# Designing a minibinder against the McjB C-terminal domain

The target is the C-terminal domain of a microcin J25-processing protein, McjB, from an unclassified *Pseudomonas*. McjB enzymes remove the leader peptide from the precursor of the lasso peptide microcin J25.

Target sequence: MSQRIIQQLSEGIEHGEILRSTYQELISTIERRRWAGACHSTAAVLYILLAEQGLGPTLCLGEVHSGNYRFDHSWVEVHGLIYDPAVGYPSEEGKTVSPPVFASASIEDGAPTHLRYGAPGTLAEDGHKVASRDLDEYSDSQPPEFEIWTVAEEIGDRLGMEIYCSELRQNYGAIRRELRGC

Starting minibinder, 68 residues: MSLIEEVLEIGDEAYEEALAAGRDATFNFELEFEGEIYPFSVEVDLNSEDLFTVEFDTGFKIRPMPDN

Co-folded model of the target and the binder:
């Protein structure tokens, strides 16, 4: 069901097939690895993969508001649209804050997301630490089994790309997240 | 009532307890919701504008919206 919604949303979007295939493979990887609560890492992986495919993504960091609560979050923007698979996986059991977001829409029903990305606010201490690091520094702070360069290489291989984790780290290690809603 | 709504209610109670005691505190909880167990902590920092922070065992964190 979600695959059909993502396909429909991708129609009429520039580079929609690349966005769809990359996004769906990342969701599959999140589920297969039980990679919950990992927005900063999964957004970084999505950013790297889309950048390698020439889509000019932005790796964003900021507050997201959902009705009566808020959280620090990372996500990807391409041409002003939001791509956020991780919001669907705050826990391994799948009890979610929101369905994943593709092109600023919920992949559950294709409706615009109710989440307010980049809302005015101040990041918490952990969010400030993420903001202060480039991806090279960030990756050194993460468990080896969820290391972003190796995960990006794995996904790239599944997509038929010729990308390698050492080269990805060399090419994207100096990237810093772009703050939204300061 | 959703999981997040139940967690936020627990967070409100933890905040009131720390406020009454006049000191910062961290509380640990397990919530059974729809047959699953959700471990989480609530950190109260009385000097913070955030009231409290909830952290799930995955590292995902939420904070309540401030009063308007």
């Amino acid at each position: 069901m979600s695959q059909r919604i993502i396909q429909q949303l991708s129609e009429g979007i520039e580079h929609g097939e690349i966005l769809r295939s990359t996004y769906q493979e990342l969701i599959s990887t999140i589920e297969r690895r039980r990679w919950a609560g990992a927005c900063h890492s999964t957004a970084a992986v999505l950013y790297i993969l889309l950048a390698e495919q020439g889509l000019g993504p932005t790796l964003c960091l900021g507050e997201v508001h959902s009705g009566n609560y808020r959280f620090d979050h990372s996500w990807v923007e391409v041409h002003g649209l939001i791509y956020d698979p991780a919001v669907g996986y705050p826990s391994e059991e799948g009890k979610t804050v929101s369905p994943p977001v593709f092109a600023s829409a919920s992949i559950e029903d294709g409706a615009p997301t109710h989440l307010r990305y980049g809302a005015p606010g101040t990041l918490a201490e952990d969010g400030h630490k993420v903001a202060s690091r480039d991806l090279d520094e960030y990756s050194d702070s993460q468990p080896p089994e969820f290391e972003i360069w190796t995960v990006a290489e794995e996904i790239g291989d599944r997509l038929g790309m010729e990308i390698y984790c050492s080269e990805l780290r060399q090419n994207y290690g100096a990237i810093r997240r772009e703050l939204r809603g300061c | 009532m959703s999981l997040i709504e139940e967690v936020l209610e627990i967070g409100d109670e933890a905040y009131e307890e720390a406020l009454a005691a006049g000191r910062d505190a961290t509380f640990n909880f397990e919530l059974e919701f729809e047959g699953e167990i959700y471990p989480f902590s609530v950190e109260v920092d009385l000097n913070s504008e955030d009231l409290f922070t909830v952290e799930f065992d995955t590292g995902f964190k939420i904070r309540p919206m401030p009063d308007n």

Both the structures and the outcomes here are computed, from models of the interface and scores given to those models; nothing has been measured.

The site on the target combines a strand segment, E63 to D72, with a loop running from about S91 to V97, plus T122 and A124 nearby. It is mixed in character: Y69 and F71 offer aromatic surface, R70 and K95 are positive, and E63, D72, E92 and E93 are negative.

The starting binder meets the strand with its own strand 4 and the residue just after it. There, binder R63 forms salt bridges with target E63 and D72, and binder M65 lies across H65, N68, Y69 and R70. Both also pair with the target backbone, R63 with R70 and M65 with N68. Binder helix 1 places I4 and L8 against Y69, while Y38, F60 and T58 face the loop side. Each mutant below is compared with the parent sequence, meaning the best design so far.

## 1. F27Y + T58S

Binder F27, in strand 1, has no steady contact with the target. Binder T58, in a loop, touches target A36, and its side chain hydrogen-bonds to the backbone of P90. The first change adds a hydroxyl to a ring; the second trims a methyl group but keeps the hydroxyl.

The mutant ranks higher than the starting design, and both changes are carried forward. Y27 still touches nothing on the target. S58 now hydrogen-bonds to the backbone of Y89 and sits against S91. Serine's smaller size may let it settle differently in the loop, but the two changes are not separated here.

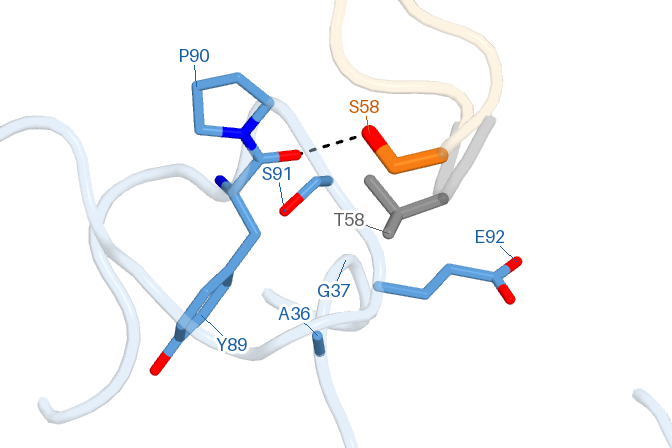
Close-up of T58S with target residues including A36, Y89, P90 and S91; the old side chain is gray, the new one orange and the target's residues blue. These views use one predicted model apiece and draw its polar contacts as dashes; some don't hold up in repeat predictions, and the text doesn't count them.

## 2. I4F + S58W

Binder I4, on helix 1, rests against target Y69 and V97. S58 has the contacts just described, with Y89 and S91. Both changes bring in larger aromatic side chains.

Binding is predicted to weaken, so the parent sequence stays. F4 keeps Y69 and V97 and adds K95 and T96, while W58 reaches S91 and G94 but loses the hydrogen bond to Y89. More contact does not mean a better score here; perhaps the bulky indole suits position 58 poorly, though either change could be responsible.

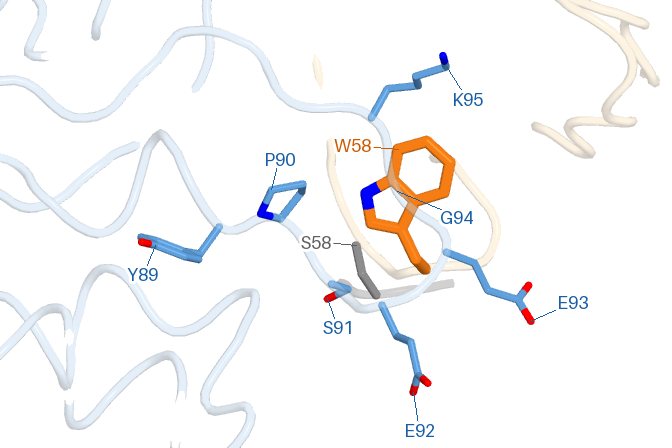
Close-up of S58W with target residues including Y89, S91, E93 and G94.

## 3. P64E + M65R

These neighbors sit at the end of binder strand 4. P64 uses its backbone to hydrogen-bond with target R70. M65 covers H65, N68, Y69 and R70 and pairs with the backbone of N68. The changes put a negative and a positive side chain side by side.

The modelled interface deteriorates badly, and neither change is kept. E64 has only marginal contact with N68. R65 keeps the backbone pairing but loses H65 and Y69, and its charge now lies close to that of target R70. Repulsion between the two arginines, along with the lost hydrophobic contact, is a likely reason, though P64E may also contribute.

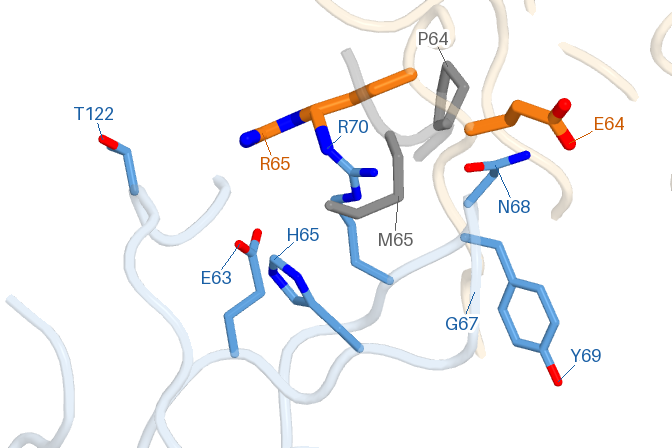
Close-up of P64E and M65R with target residues including H65, N68, Y69 and R70.

## 4. L8S + Y38Q + M65T

Three contact residues change together. In the parent sequence, binder L8 on helix 1 lies against target N68, Y38 on strand 2 against P90 and S91, and M65 across its usual four residues. All three replacements are smaller or more polar.

This combination is predicted to be strongly deleterious, and the parent sequence stands. S8 touches Y69, Q38 hydrogen-bonds to S91, and T65 retains all of M65's contacts while adding a hydrogen bond to the backbone of N68. Binder I62, however, loses Y69. The shared feature is a loss of hydrophobic surface, which probably costs more than the new hydrogen bonds return; no single change can be blamed.

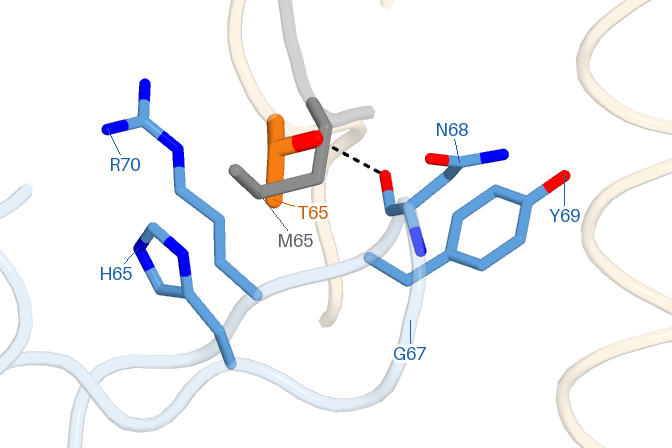
Close-up of M65T with target residues H65, G67, N68, Y69 and R70.

## 5. P64R

P64 changes alone this time. Its only contact is the backbone hydrogen bond to target R70, and arginine replaces its compact ring with a long, positive side chain.

The change is predicted to be beneficial, and P64R joins the parent sequence. R64 lies against target N68, and the backbone bond to R70 disappears. Elsewhere, binder E49 gains a salt bridge with R70, while F60 loses contact with P90. The new salt bridge may account for part of the gain.

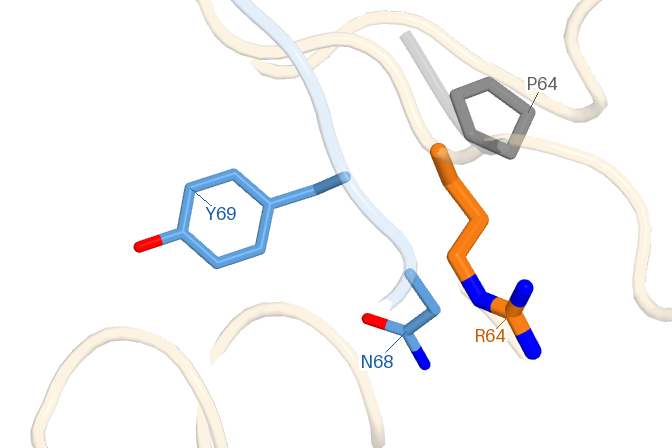
Close-up of P64R with target residues N68 and Y69.

## 6. E49P + M65L

Binder E49, in a loop, now holds the salt bridge with target R70. M65 still covers H65, N68, Y69 and R70. The first change removes a charge; the second swaps one hydrophobic side chain for another.

The mutant ranks far lower and is dropped. P49 has no steady contact with the target. L65 keeps the backbone pairing and its contacts with N68, Y69 and R70, but not H65. Losing the charge pair with R70 is a plausible cause, since leucine remains hydrophobic, but the pair of changes cannot settle it.

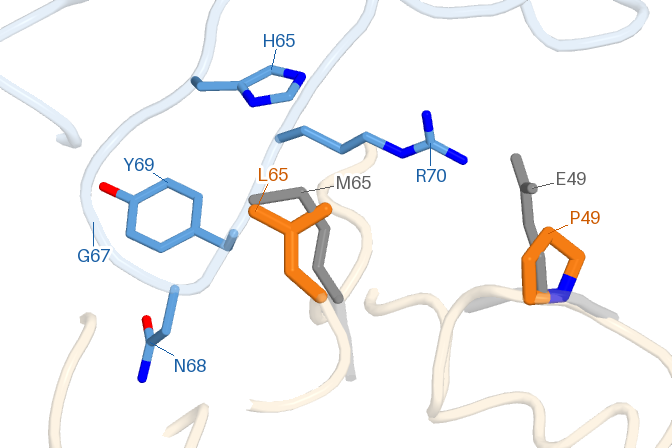
Close-up of E49P and M65L with target residues including H65, N68, Y69 and R70.

## 7. D57N

Binder D57 is a loop residue with no steady target contact. Asparagine is almost the same size but carries no charge.

The prediction is neutral, and the parent sequence is unchanged. N57 is also clear of the target. A few contacts shift elsewhere, with Y38 moving from P90 to E93 and F60 taking up P90 as F56 leaves it. A residue this far from the target probably has little direct influence.

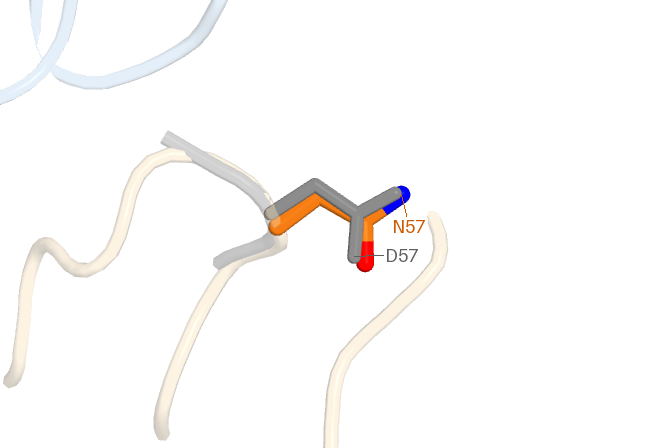
Close-up of D57N, with no target residue close enough to be drawn.

## 8. E9A

E9 is on binder helix 1, next to L8, but has no steady contact with the target. Alanine removes both its charge and most of its side chain.

No real difference in binding is predicted, so the parent sequence stays. A9 makes no contact either, which fits a position that does not take part in the interface.

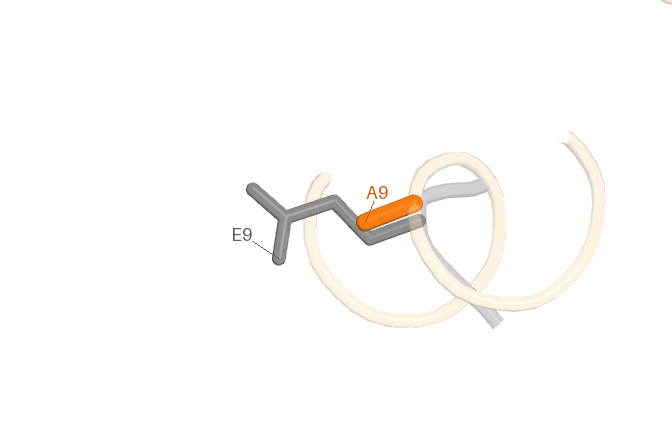
Close-up of E9A, with no target residue close enough to be drawn.

## 9. N47D + S58T

Binder N47 is a loop residue that does not touch the target. S58 at this stage rests against target A36 and P90. The second change restores the starting design's threonine.

The mutant ranks about level with the parent sequence and is not adopted. D47 remains without contact. T58 touches A36, Y89, S91 and E92, and its side chain hydrogen-bonds to the backbone of Y89. Serine and threonine are both small and carry a hydroxyl, so the site may accept either.

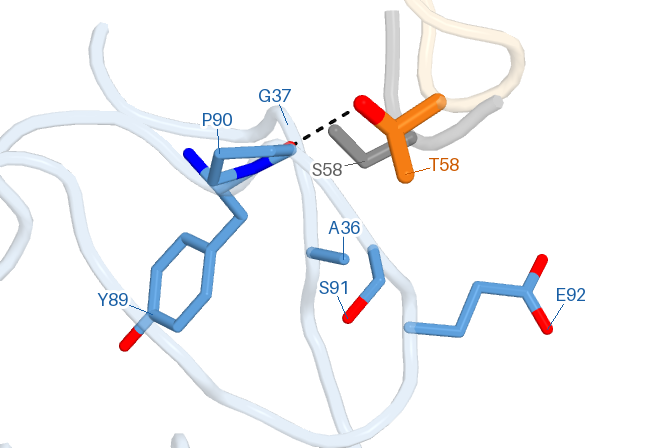
Close-up of S58T with target residues including A36, Y89, S91 and E92.

## 10. A25R + R63W + M65L

Binder A25, on strand 1, has no steady contact. R63, on strand 4, forms salt bridges with target E63 and D72, pairs with the backbone of R70 and also lies close to that residue's positive charge. M65 has its familiar four contacts. The set adds one arginine, replaces another with a large aromatic residue and exchanges methionine for leucine.

The modelled interface improves, and all three changes enter the parent sequence. R25 touches nothing. W63 gives up the salt bridges but keeps the backbone pairing and covers R70, F71, D72 and A124. L65 matches all of M65's contacts. The binder also shifts on the target, and Y38 leaves P90 and S91. Tryptophan's broad surface, without a charge facing R70, may help, but the three contributions are not separated.

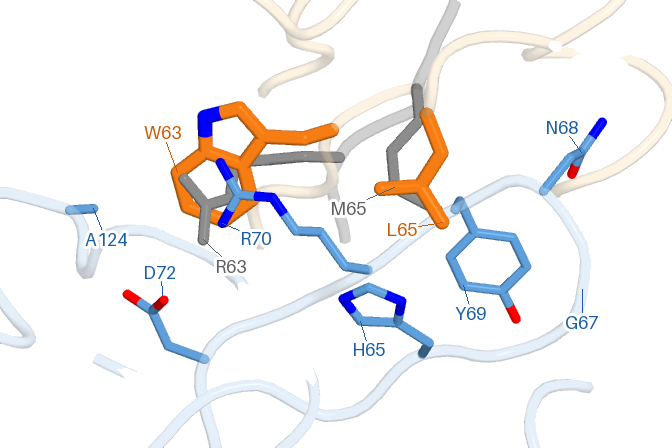
Close-up of R63W and M65L with target residues including H65, N68, R70, D72 and A124.

## 11. L65Y

Binder L65 covers target H65, N68, Y69 and R70 and pairs with the backbone of N68. Tyrosine is larger and adds a hydroxyl.

Binding is predicted to be strongly impaired, and L65 stays. This is despite new side-chain hydrogen bonds from Y65 to H65, R116 and the backbone of G67. The backbone pairing and the contacts with N68, Y69 and R70 persist, while the binder shifts and W63 loses D72. The larger ring may be hard to accommodate without that shift.

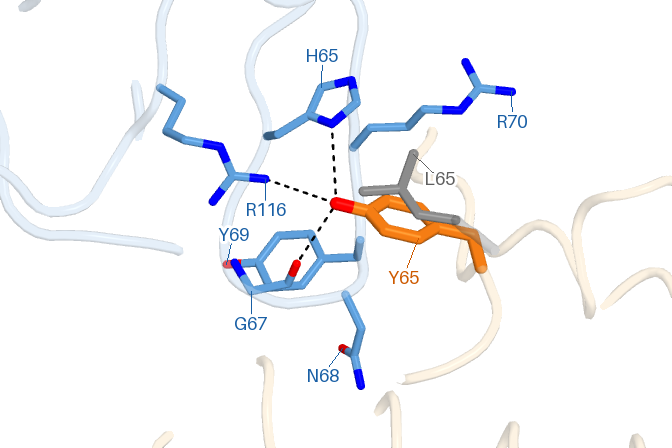
Close-up of L65Y with target residues including H65, G67, N68, Y69 and R116.

## 12. L8T

L8 presses its hydrophobic side chain against target Y69. Threonine is smaller and partly polar.

The mutant ranks far lower, leaving the parent sequence as it was. T8 hydrogen-bonds to Y69 instead. The binder moves, and contacts are lost between W63 and D72, R64 and N68, and L65 and H65. One hydrogen bond probably does not replace leucine's hydrophobic contact with the aromatic ring.

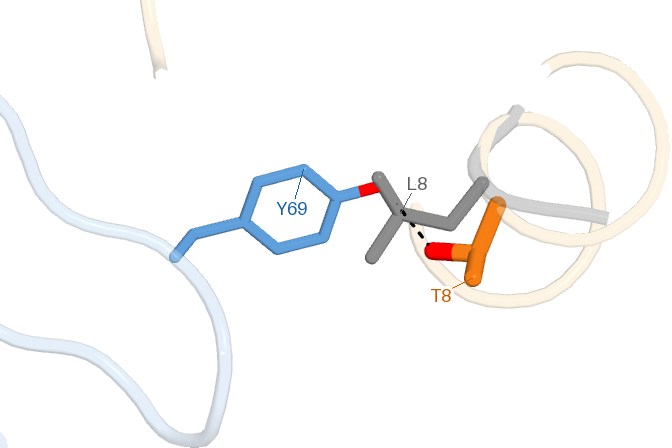
Close-up of L8T with target residue Y69, the old binder laid onto the new pose.

## 13. Y38N

Y38, on binder strand 2, lies against target E92 and E93. Asparagine is polar, much smaller and has no ring.

A large loss of binding is predicted, and the change is rejected. N38 hydrogen-bonds to S91 but no longer touches either glutamate. The lost aromatic surface is the simplest explanation.

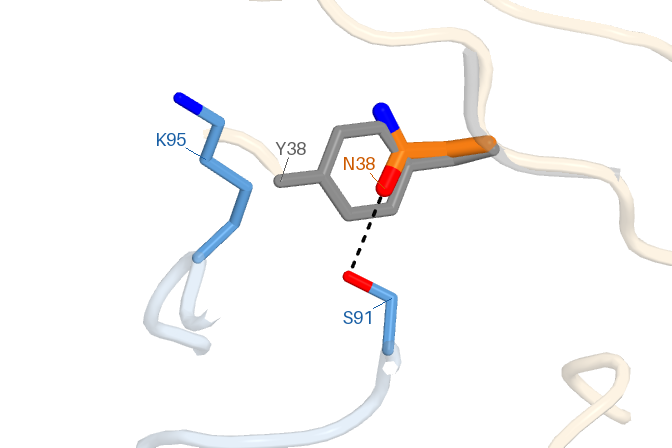
Close-up of Y38N with target residues S91 and K95, the old binder laid onto the new pose.

## 14. F56T + R64F

Binder F56, on strand 3, touches target E93, and R64 lies against N68. One change removes an aromatic ring; the other replaces a charge with one.

The modelled interface deteriorates severely, so neither change is retained. T56 hydrogen-bonds to the backbone of P90, and F64 turns up against Y69. The binder shifts, and L8 loses Y69, W63 loses D72 and L65 loses H65. Losing these established contacts may outweigh the new ones, but the two changes remain entangled.

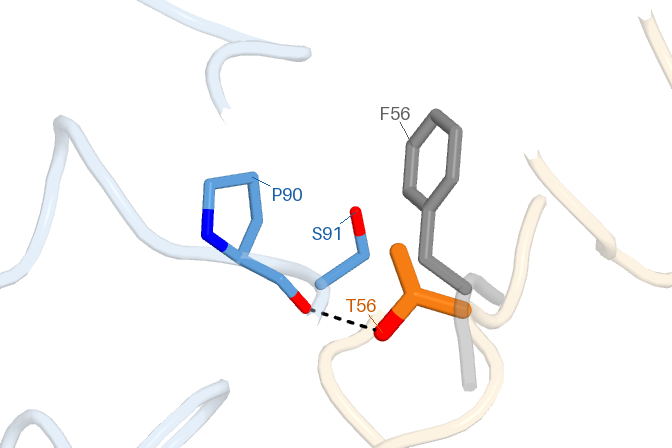
Close-up of F56T with target residues P90 and S91, the old binder laid onto the new pose.

## 15. D50W

Binder D50, in a loop, forms a salt bridge with target R70. Tryptophan replaces its compact negative side chain with a large neutral one.

The change is predicted to be highly deleterious, and D50 remains. W50 has only slight contact with R70. Although E34 gains a salt bridge with K95 elsewhere, the lost charge pair at R70 is the likely problem.

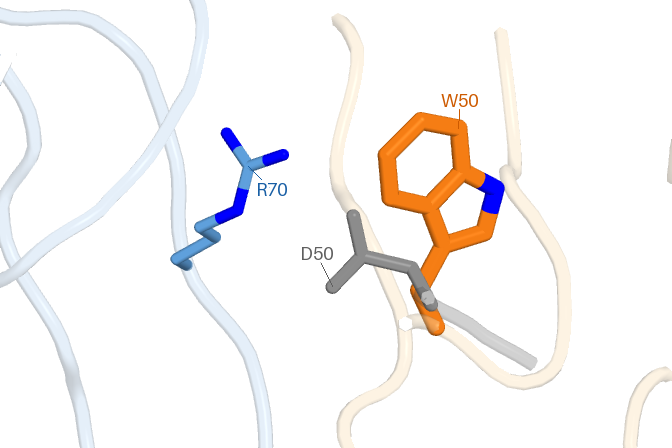
Close-up of D50W with target residue R70.

## 16. L65M

This change returns position 65 to the starting methionine while keeping W63 and the other accepted changes. Both side chains are hydrophobic and similar in size.

The mutant ranks lower, and leucine stays. M65 makes the same listed contacts as L65, backbone pairing included, so the contacts do not explain the difference.

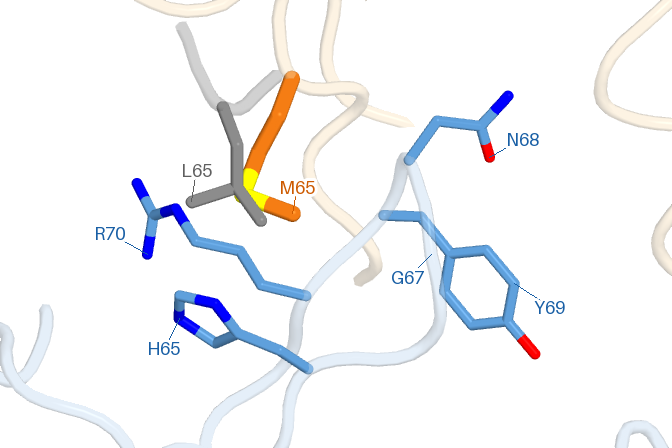
Close-up of L65M with target residues including H65, N68, Y69 and R70.

## 17. W63F

W63 covers target R70, F71, D72 and A124 and pairs with the backbone of R70. Phenylalanine is also aromatic, but smaller.

Binding is predicted to weaken greatly, and W63 is kept. F63 retains the backbone pairing and its contacts with R70 and A124, but loses F71 and D72, and the binder shifts. The smaller ring probably cannot cover the same area.

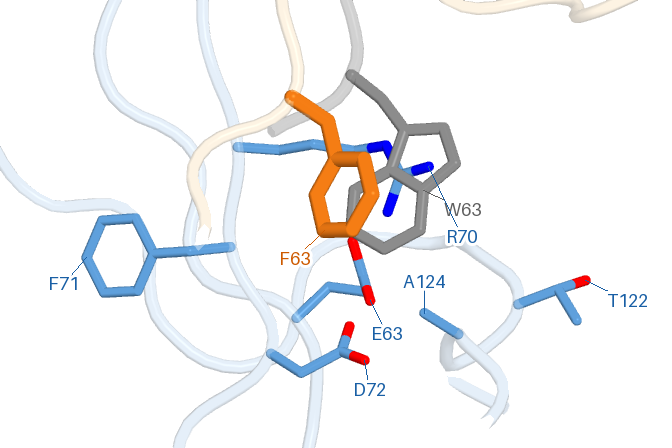
Close-up of W63F with target residues including R70, F71, D72 and A124.

## 18. I4Y + F56N

I4 rests against target Y69, and F56 against E93. The first change brings in a larger aromatic residue with a hydroxyl; the second replaces an aromatic residue with a small polar one.

The mutant ranks far lower, and the parent sequence remains. The model does not settle on a reliable placement for the binder, so there are no new contacts to interpret, and the two effects cannot be told apart.

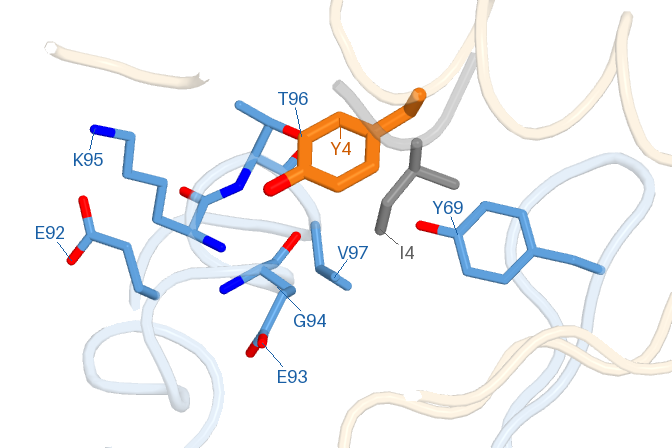
Close-up of I4Y with target residues including Y69, E93, K95 and V97, the variant laid onto the earlier design's pose.

## The final design

The best design overall is the mutant from section 10. It carries F27Y, T58S, P64R, A25R, R63W and M65L, and ranks far above the starting design.

Final minibinder: MSLIEEVLEIGDEAYEEALAAGRDRTYNFELEFEGEIYPFSVEVDLNSEDLFTVEFDSGFKIWRLPDN

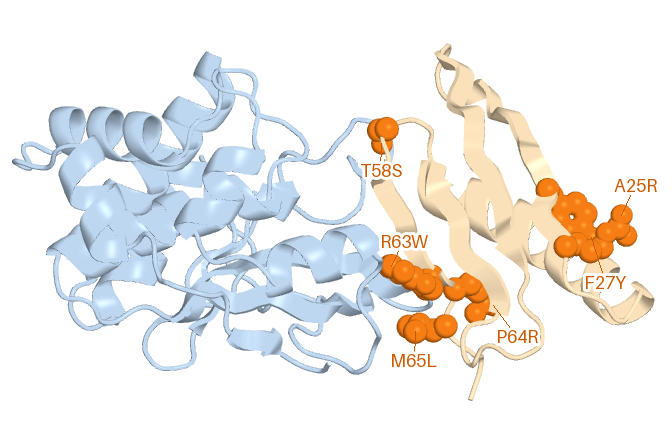
The whole final complex, with the target pale blue, the binder pale orange and the side chains that differ from the start shown as orange spheres.

## What this target wants from a binder

The predictions favor a binder that covers the target strand around N68 to D72 with hydrophobic and aromatic side chains while keeping backbone pairing with N68 and R70. Position 63 favors tryptophan: phenylalanine alone is much worse, although the original gain from R63W came with other changes. Position 65 favors leucine. Methionine is a weaker substitute and tyrosine a poor one, while arginine and threonine appear only in failed combinations. Leucine is no guarantee, since it also appears in the failed pairing with E49P.

On helix 1, L8 should stay hydrophobic against Y69, as threonine alone is costly. I4 looks worth keeping, but its aromatic replacements were tried only alongside other changes. Facing the loop, Y38 should keep its ring, because asparagine's hydrogen bond to S91 does not compensate. F56 may matter in the same way, but it was never changed alone.

Target R70 favors a negative partner, and D50 is the clearest one; E49 may help too. At position 64, arginine improves on proline, whereas glutamate and phenylalanine were tested only in combinations that fared badly. Position 58 seems to suit a small residue with a hydroxyl, with serine and threonine close to equal and tryptophan doubtful.

Positions 9 and 57 have little predicted effect and could be free for other purposes. Positions 25 and 27 touch nothing, so their share in the gains is unknown. Above all, the predictions advise against trading hydrophobic cover for a few new hydrogen bonds, or placing a positive charge at position 65, beside R70.